# Editing an antibody Fv against the cyanophage Pam3 plug protein gp18

The target is the cyanophage baseplate Pam3 plug gp18 domain-containing protein.

Target sequence: MQEISLSPSLSQKVYVSLGGQNCAIKLHQRSTGFYIDLYVDDAAIMQGVLCLNCIYLVRYKYLGFKGDLIFVDTKGDADPVYDEIGTRFKLYYASSDEVGR

Starting Fv, numbered sequentially along each chain: VH: QVQLVQSGAEVKKPGASVKVSCRASGYTNVVQSFSWVRQAPGQGLEWMGWILDFFGITDYSQKLQGRVTMTTDTSTNTVYMELRTLQSDDTAVYYCARTYNEPPEDGGYKRFEVWGQGTTVTVSS VL: DVVMTQSPLSLPVTLGQPASISCRSSQSFKDPFGYSTVNWFQQGPGQSPRRLIYKTSNRESGVPDRFSGSGSGTDFTLKISRVEAEDVGVYYCMQRTESPKTFGGGTKVEIK

Structure prediction before any mutation:
Amino acid sequence: MQEISLSPSLSQKVYVSLGGQNCAIKLHQRSTGFYIDLYVDDAAIMQGVLCLNCIYLVRYKYLGFKGDLIFVDTKGDADPVYDEIGTRFKLYYASSDEVGR
Amino acid sequence: QVQLVQSGAEVKKPGASVKVSCRASGYTNVVQSFSWVRQAPGQGLEWMGWILDFFGITDYSQKLQGRVTMTTDTSTNTVYMELRTLQSDDTAVYYCARTYNEPPEDGGYKRFEVWGQGTTVTVSS
Amino acid sequence: DVVMTQSPLSLPVTLGQPASISCRSSQSFKDPFGYSTVNWFQQGPGQSPRRLIYKTSNRESGVPDRFSGSGSGTDFTLKISRVEAEDVGVYYCMQRTESPKTFGGGTKVEIK
């Protein structure tokens, strides 16, 4: 697993290489939850996906992303909220071998 | 259908260690965590710690920090809890609990928690 | 540590009547855009605990709709709308927001 460094923020965009893929990740706090967009080489893989604790975010091989992403609450079992992103709520990349897809 | 089967009862002397296993059946390609909870005779429930599978992320009760270690074996879908330097007040039933979400094909939003049958550990001199 | 205080400690009920169990935390849980993580469990005589409610008000799959959870801030409640014989046992609340995770002391429900 590779941790993706994030900051506590209502909205942020990070660029990171994941499994040899040039990714952009956008994160947004809404009133209904915390959401993620994922791009590889500037092409959208997914947009507006709700982040829930310990639930893989890409989920489906047909989306063409190698591996998957997952938020983890390191202190409880709460879903991600903006003000503890990167400290308590950590985002991880799991390779295709690690997720078995 | 997920079932948890724990290892059998243990009788230990003070100062020894115990290692309890907990094997899960059912969904194997989901993100899961295992919690350990103990219950002394006639007492309530006490949380010991938690481990998230694949990530090696653990969180232990500070009361037990330094004496407890939790590990997983993903090939057998088994979690282990080792408690060292046993004392008589460690006599309890030790439960494992597995928390997971249903696979994405089934909607992926329902949360499940399943408990093992418990393992009695008796520490007596 | 967050202390979870349950009341009553013992709750004799008549079959078919409602029951209510209170749980109070020693501190408010953070909930700006999400749900609290207060859970409720039942432990029948000689049995392992079973989760009834997670995130304060969500029923676990397979739990009858006569069980409901509510609460916010420091005050949380489990209600059974009509108690059945199978509902006997000890009920525990649990917070999972802060480490260490902590249980309430338990409420013993009996049919009188």
């Amino acid at each position: 697993m590779q941790e993706i460094s994030l900051s506590p923020s209502l909205s942020q965009k990070v660029y990171v290489s994941l499994g040899g893929q040039n990714c952009a990740i956008k994160l947004h706090q809404r009133s209904t939850g915390f959401y993620i967009d994922l791009y590889v080489d500037d092409a959208a893989i997914m947009q507006g996906v709700l982040c829930l604790n310990c639930i893989y975010l890409v989920r489906y091989k047909y989306l063409g992303f190698k591996g998957d992403l997952i938020f983890v609450d390191t202190k409880g079992d709460a879903d991600p909220v903006y003000d503890e992103i990167g400290t308590r709520f950590k985002l991880y990349y799991a390779s295709s071998d690690e997720v078995g897809r | 259908q997920v079932q948890l089967v724990q290892s059998g009862a243990e009788v230990k002397k003070p100062g020894a260690s115990v290692k309890v296993s907990c094997r899960a059946s059912g969904y194997t390609n989901v993100v899961q965590s295992f919690s350990w909870v103990r219950q002394a005779p006639g007492q309530g429930l006490e949380w010991m710690g938690w481990i998230l599978d694949f990530f090696g992320i653990t969180d232990y009760s500070q009361k037990l920090q330094g004496r407890v270690t939790m590990t997983t074996d993903t090939s057998t879908n088994t979690v282990y809890m080792e408690l060292r330097t046993l004392q008589s007040d460690d006599t309890a039933v030790y439960y494992c609990a597995r928390t997971y979400n249903e696979p994405p094909e089934d909607g992926g939003y329902k949360r499940f928690e399943v408990w093992g049958q418990g393992t009695t550990v008796t520490v007596s001199s | 540590d967050v202390v979870m205080t349950q009341s009553p400690l013992s709750l004799p009920v008549t079959l078919g009547q409602p029951a209510s169990i209170s749980c109070r935390s020693s501190q408010s849980f953070k909930d700006p855009f999400g749900y609290s993580t207060v859970n409720w469990f039942q432990q029948g005589p000689g049995q392992s605990p079973r989760r009834l409610i997670y995130k304060t008000s969500n029923r676990e799959s397979g739990v009858p709709d006569r069980f409901s959870g509510s609460g916010s801030g420091t005050d949380f409640t489990l209600k059974i709308s009509r108690v059945e014989a199978e509902d006997v046992g000890v009920y525990y609340c649990m917070q999972r927001t802060e480490s260490p995770k902590t249980f309430g002391g338990g409420t013993k429900v009996e049919i009188k």

All structures and outcomes here are computed predictions, not laboratory measurements.

## VL Lys30Asp + Thr37Gln + Glu98Gln

In the starting design, the initial template, VL Lys30 (CDR-L1) has no stable contact, nearby Thr37 rests on target Ala78, and VL Glu98 (CDR-L3) grazes target Arg88. Together, the edits make no appreciable difference to predicted complex formation, and the template stands. VL Gln37 still meets target Ala78, while VL Asp30 and Gln98 lack lasting partners, suggesting that neither altered charge matters much here.

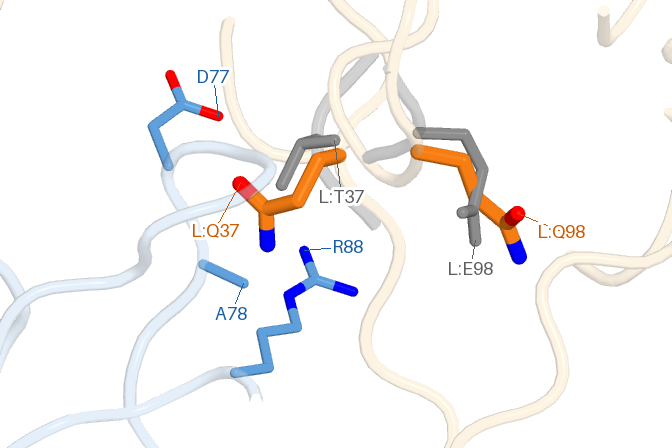
VL Thr37Gln and Glu98Gln near target Asp77, Ala78 and Arg88, with old side chains gray, new ones orange and target residues blue. Dashes in these pictures mark polar contacts in a single prediction; the text goes by what most predictions agree on, which may be fewer bonds.

## VL Arg96Ser

VL Arg96, in CDR-L3, lies against the target's loop residue Asp77 and forms a salt bridge with it. Placed in the template, serine shifts predicted binding favorably and is carried forward. VL Ser96 hydrogen-bonds to target Asp77, their backbones pair, and VL Thr37 also bonds to that aspartate. The smaller side chain probably lets the loop settle closer, repaying the lost salt bridge.

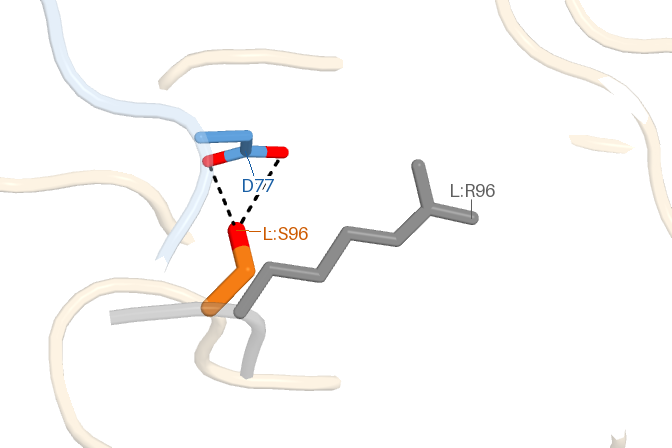
VL Arg96Ser beside target Asp77.

## VH Leu52Glu + Phe54Leu + Glu105Lys

In CDR-H2, VH Leu52 covers target Cys54 and Val72, and VH Phe54 meets target Met1 and Glu98. VH Glu105, in CDR-H3, hydrogen-bonds to target Tyr60. This variant is predicted to be a far weaker binder and is discarded. No reliable pose emerges, so its contacts cannot be read. Placing a carboxylate on a nonpolar patch is a plausible cause, but any of the edits could contribute.

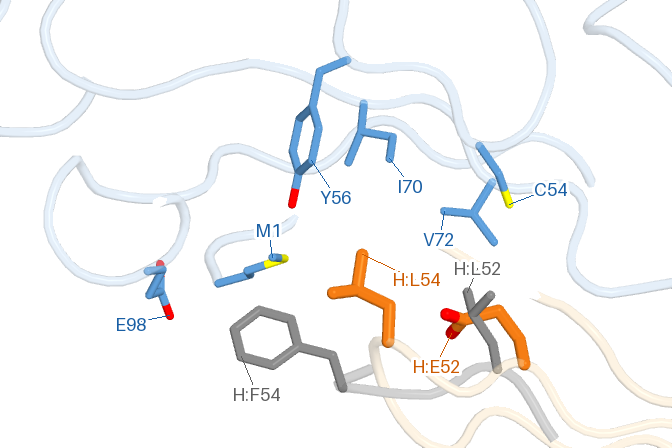
VH Phe54Leu and Leu52Glu with target Met1, Cys54, Tyr56, Ile70, Val72 and Glu98.

## VL Asp31Arg + Glu98Gln

VL Asp31, in CDR-L1, has no settled partner, and VL Glu98 brushes target Lys75 and Arg88. Carrying both edits, the binder forms a stronger modelled interaction and becomes the template. VL Arg31 makes salt bridges with target Asp83 and Glu84, Gln98 only skims target Lys75, and VL Ser99 gains a backbone hydrogen bond to that lysine. Charge reversal opposite an acidic loop is the likelier explanation, although it is not tested alone.

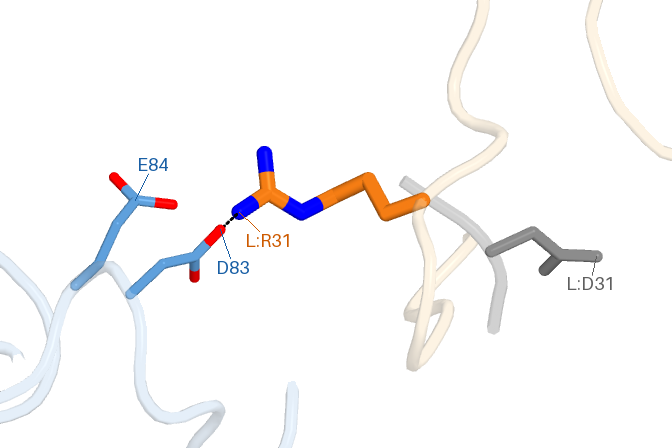
VL Asp31Arg facing target Asp83 and Glu84.

## VH Val31Phe + VH Tyr109His + VL Gln98Tyr

VH Val31, in CDR-H1, sits against target Cys54, Tyr56 and Ile70. VH Tyr109, in CDR-H3, contacts target Leu52 and Ile55 and hydrogen-bonds to Asp79, while VL Gln98 skims target Lys75. Predicted affinity goes down, and the edits are dropped. VH Phe31 adds target Met1, but neighboring VH Phe55 loses target Ile70. VH His109 retains only target Leu52, and VL Tyr98 hardly reaches target Arg88. Crowding by the phenylalanine and the histidine's shorter reach may both cost something.

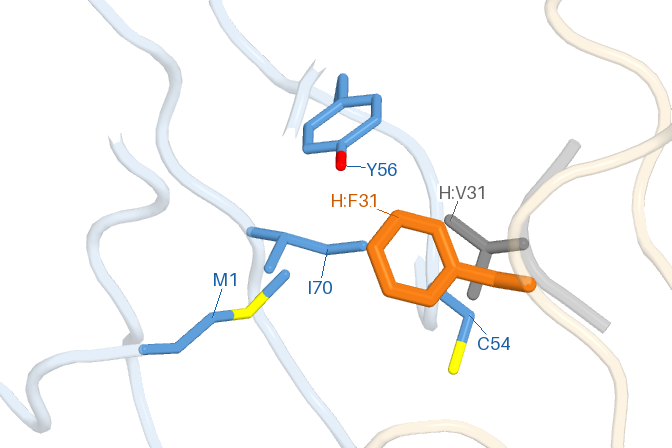
VH Val31Phe among target Met1, Cys54, Tyr56 and Ile70.

## VH Val31Ser

The same valine, against target Cys54, Tyr56 and Ile70, is now changed alone. The predicted consequence for complex formation is a loss, so valine stays. VH Ser31 keeps only target Cys54, and VH Leu52 and Phe54 also shed contacts. A small polar group seems to underfill a site that suits a compact hydrophobe.

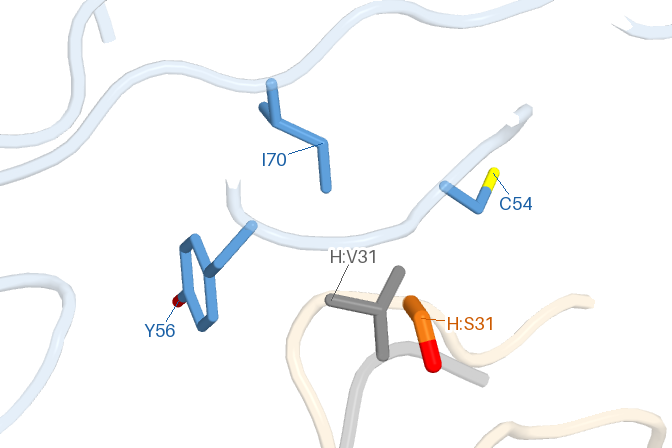
VH Val31Ser with target Cys54, Tyr56 and Ile70.

## VH Ile57Pro

VH Ile57, in CDR-H2, spans the target's strand residues Val72 and Tyr92. Proline shifts modelled binding unfavorably and is not retained. It reaches only target Tyr92, while VH Leu52 loses target Cys54 and VH Phe54 loses target Glu98. Its constrained backbone may distort the CDR's hydrophobic face.

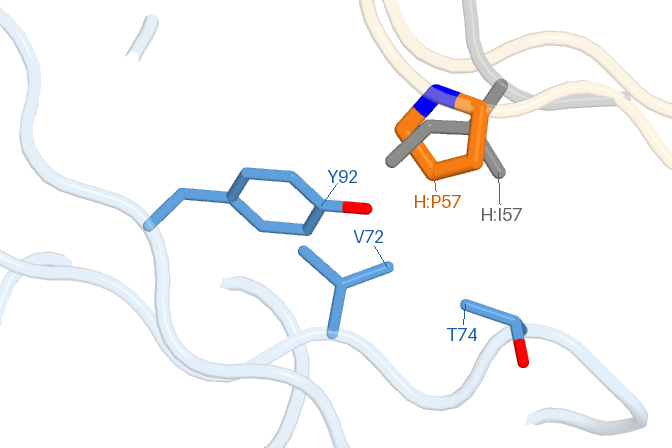
VH Ile57Pro near target Val72, Thr74 and Tyr92.

## VH Ser33Lys + VH Glu102Tyr + VL Thr37Gln

VH Ser33 (CDR-H1) makes no persistent contact, and VH Glu102 (CDR-H3) just reaches target Ile55. VL Thr37 lies on target Asp77 and Ala78, hydrogen-bonding to the former. The variant is a stronger binder in the prediction and becomes the template.

VH Lys33 bonds to the backbone of target Gly76 and forms a salt bridge with Asp77, as VH Arg111 loses its own. VH Tyr102 remains marginal, and VL Gln37 keeps the packing without the hydrogen bond. VH Phe54 gains target Tyr56 and Ile70. The lysine's fit to the acidic loop is an attractive explanation, but its share cannot be separated.

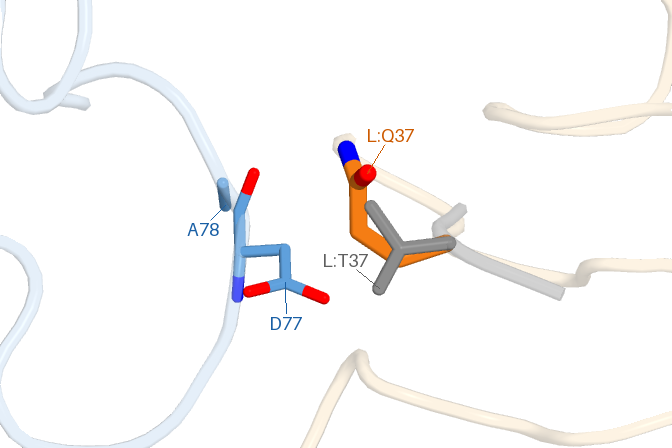
VL Thr37Gln against target Asp77 and Ala78.

## VL Gly34Thr

VL Gly34, in CDR-L1, has no regular target partner. With threonine, the computed interaction roughly matches that of the template, which is kept. The added side chain only brushes target Val81, apparently too lightly to matter.

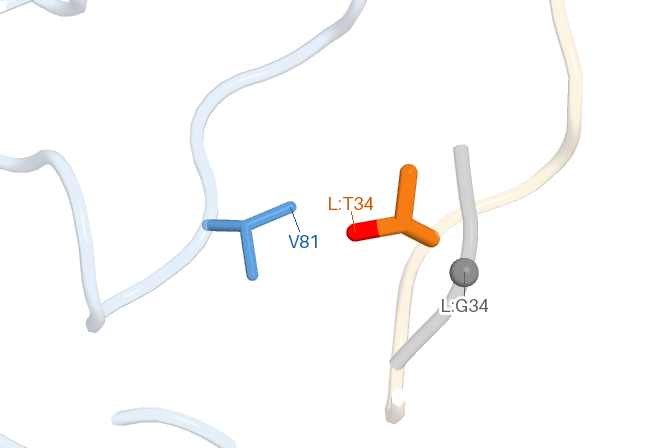
VL Gly34Thr near target Val81.

## VH Phe55Ile + VL Gly34Thr

The same threonine edit is paired with a change at VH Phe55, a CDR-H2 residue resting on target Met1 and Glu98. Predicted affinity falls, and neither edit is adopted. VH Ile55 contacts target Met1 and Tyr92, but VH Phe54 loses target Tyr56, Ile70 and Tyr92. VL Thr34 again grazes target Val81 and was neutral alone, so suspicion falls on the isoleucine.

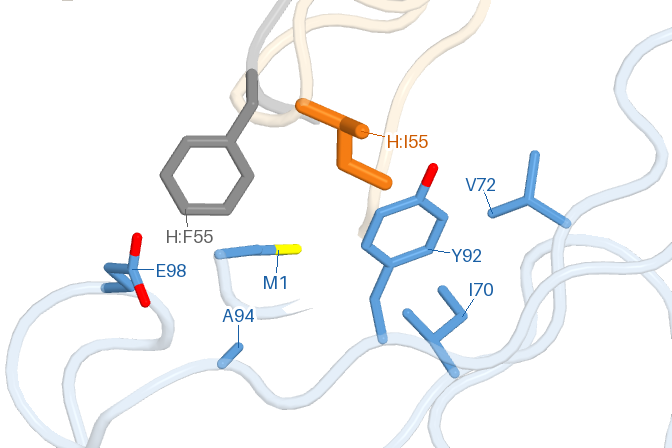
VH Phe55Ile with target Met1, Ile70, Val72, Tyr92, Ala94 and Glu98.

## VL Ser99Ile + Lys101Arg

In CDR-L3, VL Ser99 lies against target Lys75 and pairs with its backbone, while VL Lys101 forms a salt bridge with target Asp77. The predicted effect on complex formation is a large loss, and the template remains. VL Arg101 preserves the salt bridge, but Ile99 touches target Lys75 without the backbone bond. VH Phe54 also loses target Tyr56, Ile70 and Tyr92. Extra bulk beside the target loop may displace the whole Fv, though either edit could be responsible.

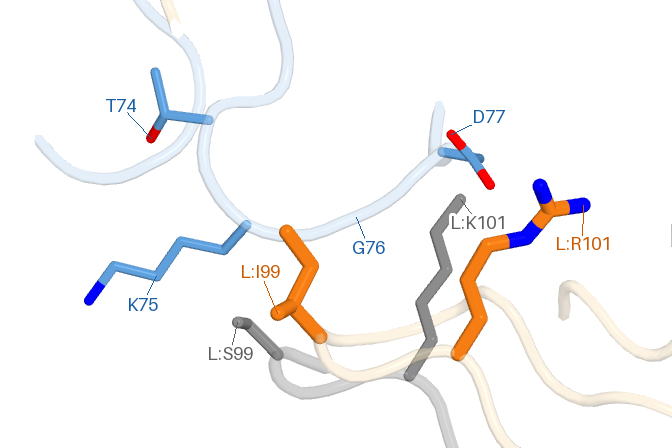
VL Ser99Ile and Lys101Arg along target Thr74, Lys75, Gly76 and Asp77.

## VH Phe55Ile

Here the ring resting on target Met1 and Glu98 is replaced alone. The edit shifts predicted binding sharply for the worse and is rejected. VH Ile55 keeps only target Met1, VH Phe54 loses target Ile70, Tyr92 and Ala94, and VL Arg31 approaches the like-charged target Arg88. An aromatic ring at VH position 55 may help seat its neighbor. The contacts do not clearly explain why the loss is milder alongside VL Gly34Thr.

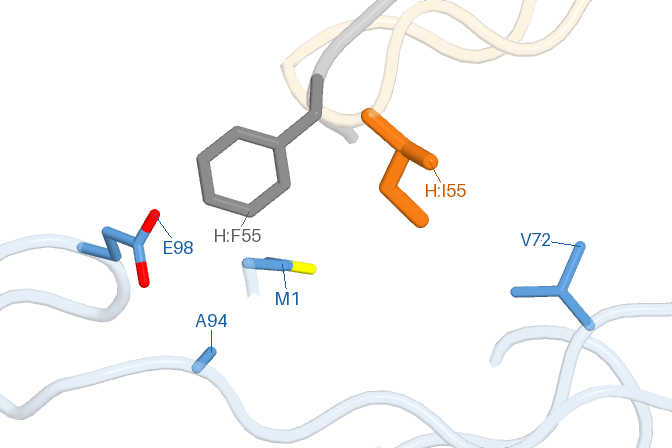
VH Phe55Ile with target Met1, Val72, Ala94 and Glu98.

## VH Lys33Gln + Pro103Leu + Glu105Phe

VH Lys33 holds target Gly76 and Asp77. In CDR-H3, VH Pro103 leans on target Arg59, and VH Glu105 grazes target Tyr60. This variant is expected to be a weaker binder than the template and is set aside. VH Gln33 loses both the salt bridge and the hydrogen bond, Leu103 merely skims target Leu52, Ile55 and Arg59, and VH Phe105 finds no stable partner. VH Phe54 again loses packing. The result is consistent with a useful lysine, without isolating it.

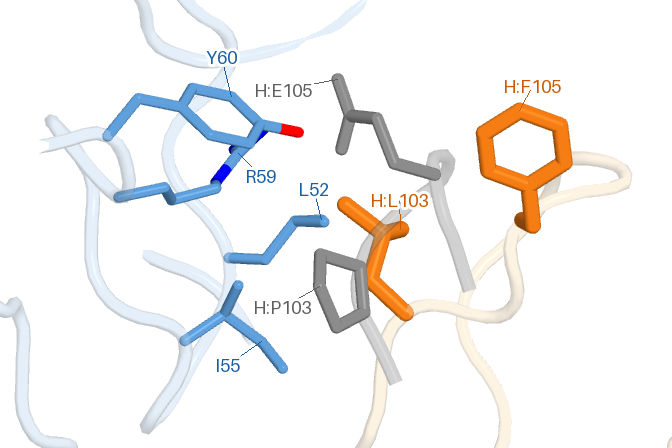
VH Pro103Leu and Glu105Phe near target Leu52, Ile55, Arg59 and Tyr60.

## VH Phe55Tyr + Pro103Arg

VH Phe55 contacts target Met1 and Glu98, and VH Pro103 contacts target Arg59. With both edits, the modelled interaction is about as strong as before, so the template is unchanged. VH Tyr55 adds packing on target Tyr92 and Tyr93 and hydrogen bonds to Glu98 and the Tyr93 backbone. VH Arg103 lies on target Leu50 and Leu52, with a backbone hydrogen bond to Arg59. These gains may be offset as VH Lys33 loses its bond to target Gly76 and VH Phe54 leaves target Met1 and Tyr56.

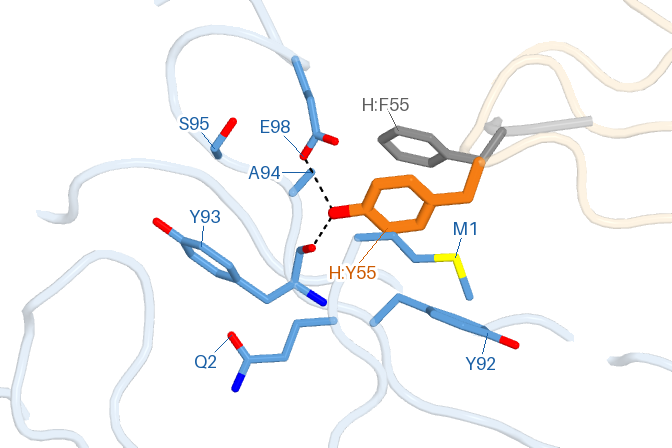
VH Phe55Tyr with target Met1, Gln2, Tyr92, Tyr93, Ala94, Ser95 and Glu98.

## VL Phe33Tyr + Thr97Gln

VL Phe33 (CDR-L1) nestles against target Gln29, Ser31 and Tyr82, and VL Thr97 (CDR-L3) makes a backbone hydrogen bond with target Arg88. Predicted affinity stays about the same, and the edits are not taken up. VL Tyr33 adds target Arg30, and VL Gln97 preserves the backbone bond. However, VL Tyr35 loses target Ala78, Val81 and Glu84, which may cancel any benefit.

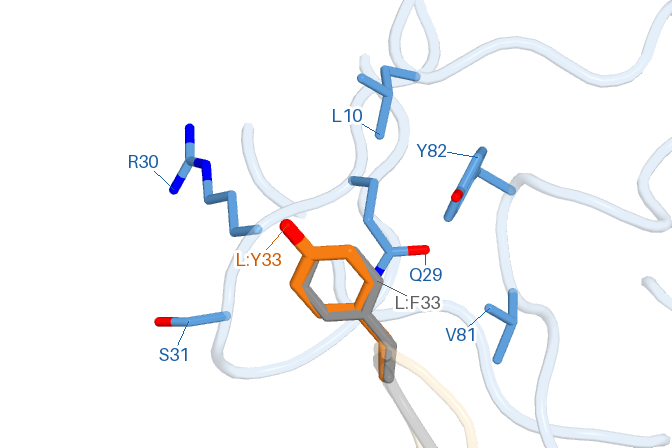
VL Phe33Tyr among target Leu10, Gln29, Arg30, Ser31, Val81 and Tyr82.

## VH Val30Asp

VH Val30, in CDR-H1, makes no sustained target contact. Aspartate brings a predicted loss in complex formation, and valine is kept. VH Asp30 only grazes target Tyr56, while VH Phe54 loses target Met1, Tyr56 and Ile70. A charge at the edge of the hydrophobic cluster may disturb it indirectly.

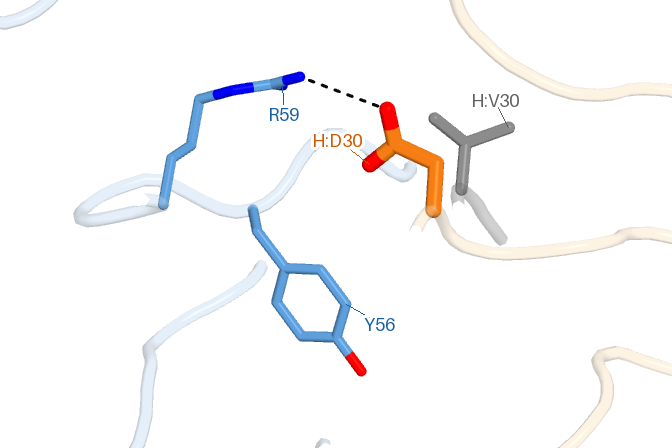
VH Val30Asp near target Tyr56 and Arg59.

## The resulting design

The best design carries VH Ser33Lys + Glu102Tyr and VL Asp31Arg + Thr37Gln + Arg96Ser + Glu98Gln. It is predicted to bind far better than the start, with a confidently modelled interface.

Its sequence: VH: QVQLVQSGAEVKKPGASVKVSCRASGYTNVVQKFSWVRQAPGQGLEWMGWILDFFGITDYSQKLQGRVTMTTDTSTNTVYMELRTLQSDDTAVYYCARTYNYPPEDGGYKRFEVWGQGTTVTVSS VL: DVVMTQSPLSLPVTLGQPASISCRSSQSFKRPFGYSQVNWFQQGPGQSPRRLIYKTSNRESGVPDRFSGSGSGTDFTLKISRVEAEDVGVYYCMQSTQSPKTFGGGTKVEIK

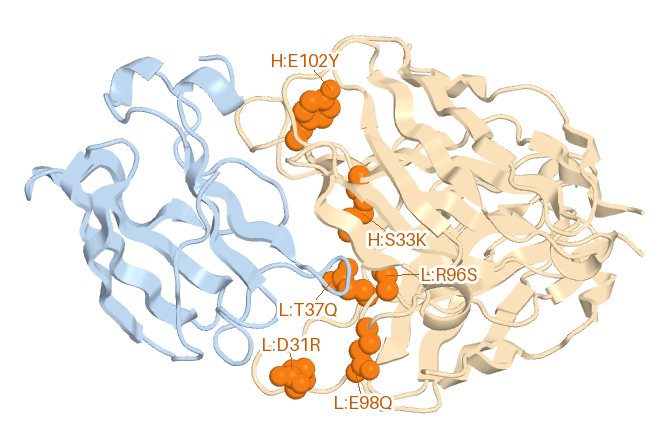
The whole complex, with the target pale blue, the binder pale orange and side chains that differ from the start as orange spheres.

## What the target wants from a binder

The predictions favor hydrophobic cover for target Met1, Cys54, Tyr56, Ile70, Val72 and Tyr92. This comes from compact aliphatic residues at VH positions 31, 52 and 57 and aromatic rings at 54 and 55, where tyrosine appears tolerable at the latter. VH Tyr109 covers target Leu52 and Ile55, while VL Phe33 and Tyr35 supply rings near target Tyr82 and Val81.

The target's acidic loop residues favor well-placed positive charges: VH Lys33 and VL Lys101 at Asp77, VL Lys55 at Asp79, and VL Arg31 at Asp83 and Glu84. Close backbone pairing also appears important, with small serines at VL positions 96 and 99 meeting target Asp77 and Lys75. At VL position 96, serine is preferred even to a salt-bridging arginine.

The predictions argue against aspartate at VH position 30, serine at 31, isoleucine at 55 and proline at 57. Less certainly, because the edits come in groups, they disfavor a charge at VH position 52, removal of VH Lys33, and added bulk at VL positions 99 and 101. New contacts offer little predicted benefit when they displace existing ones, particularly the packing of VH Phe54.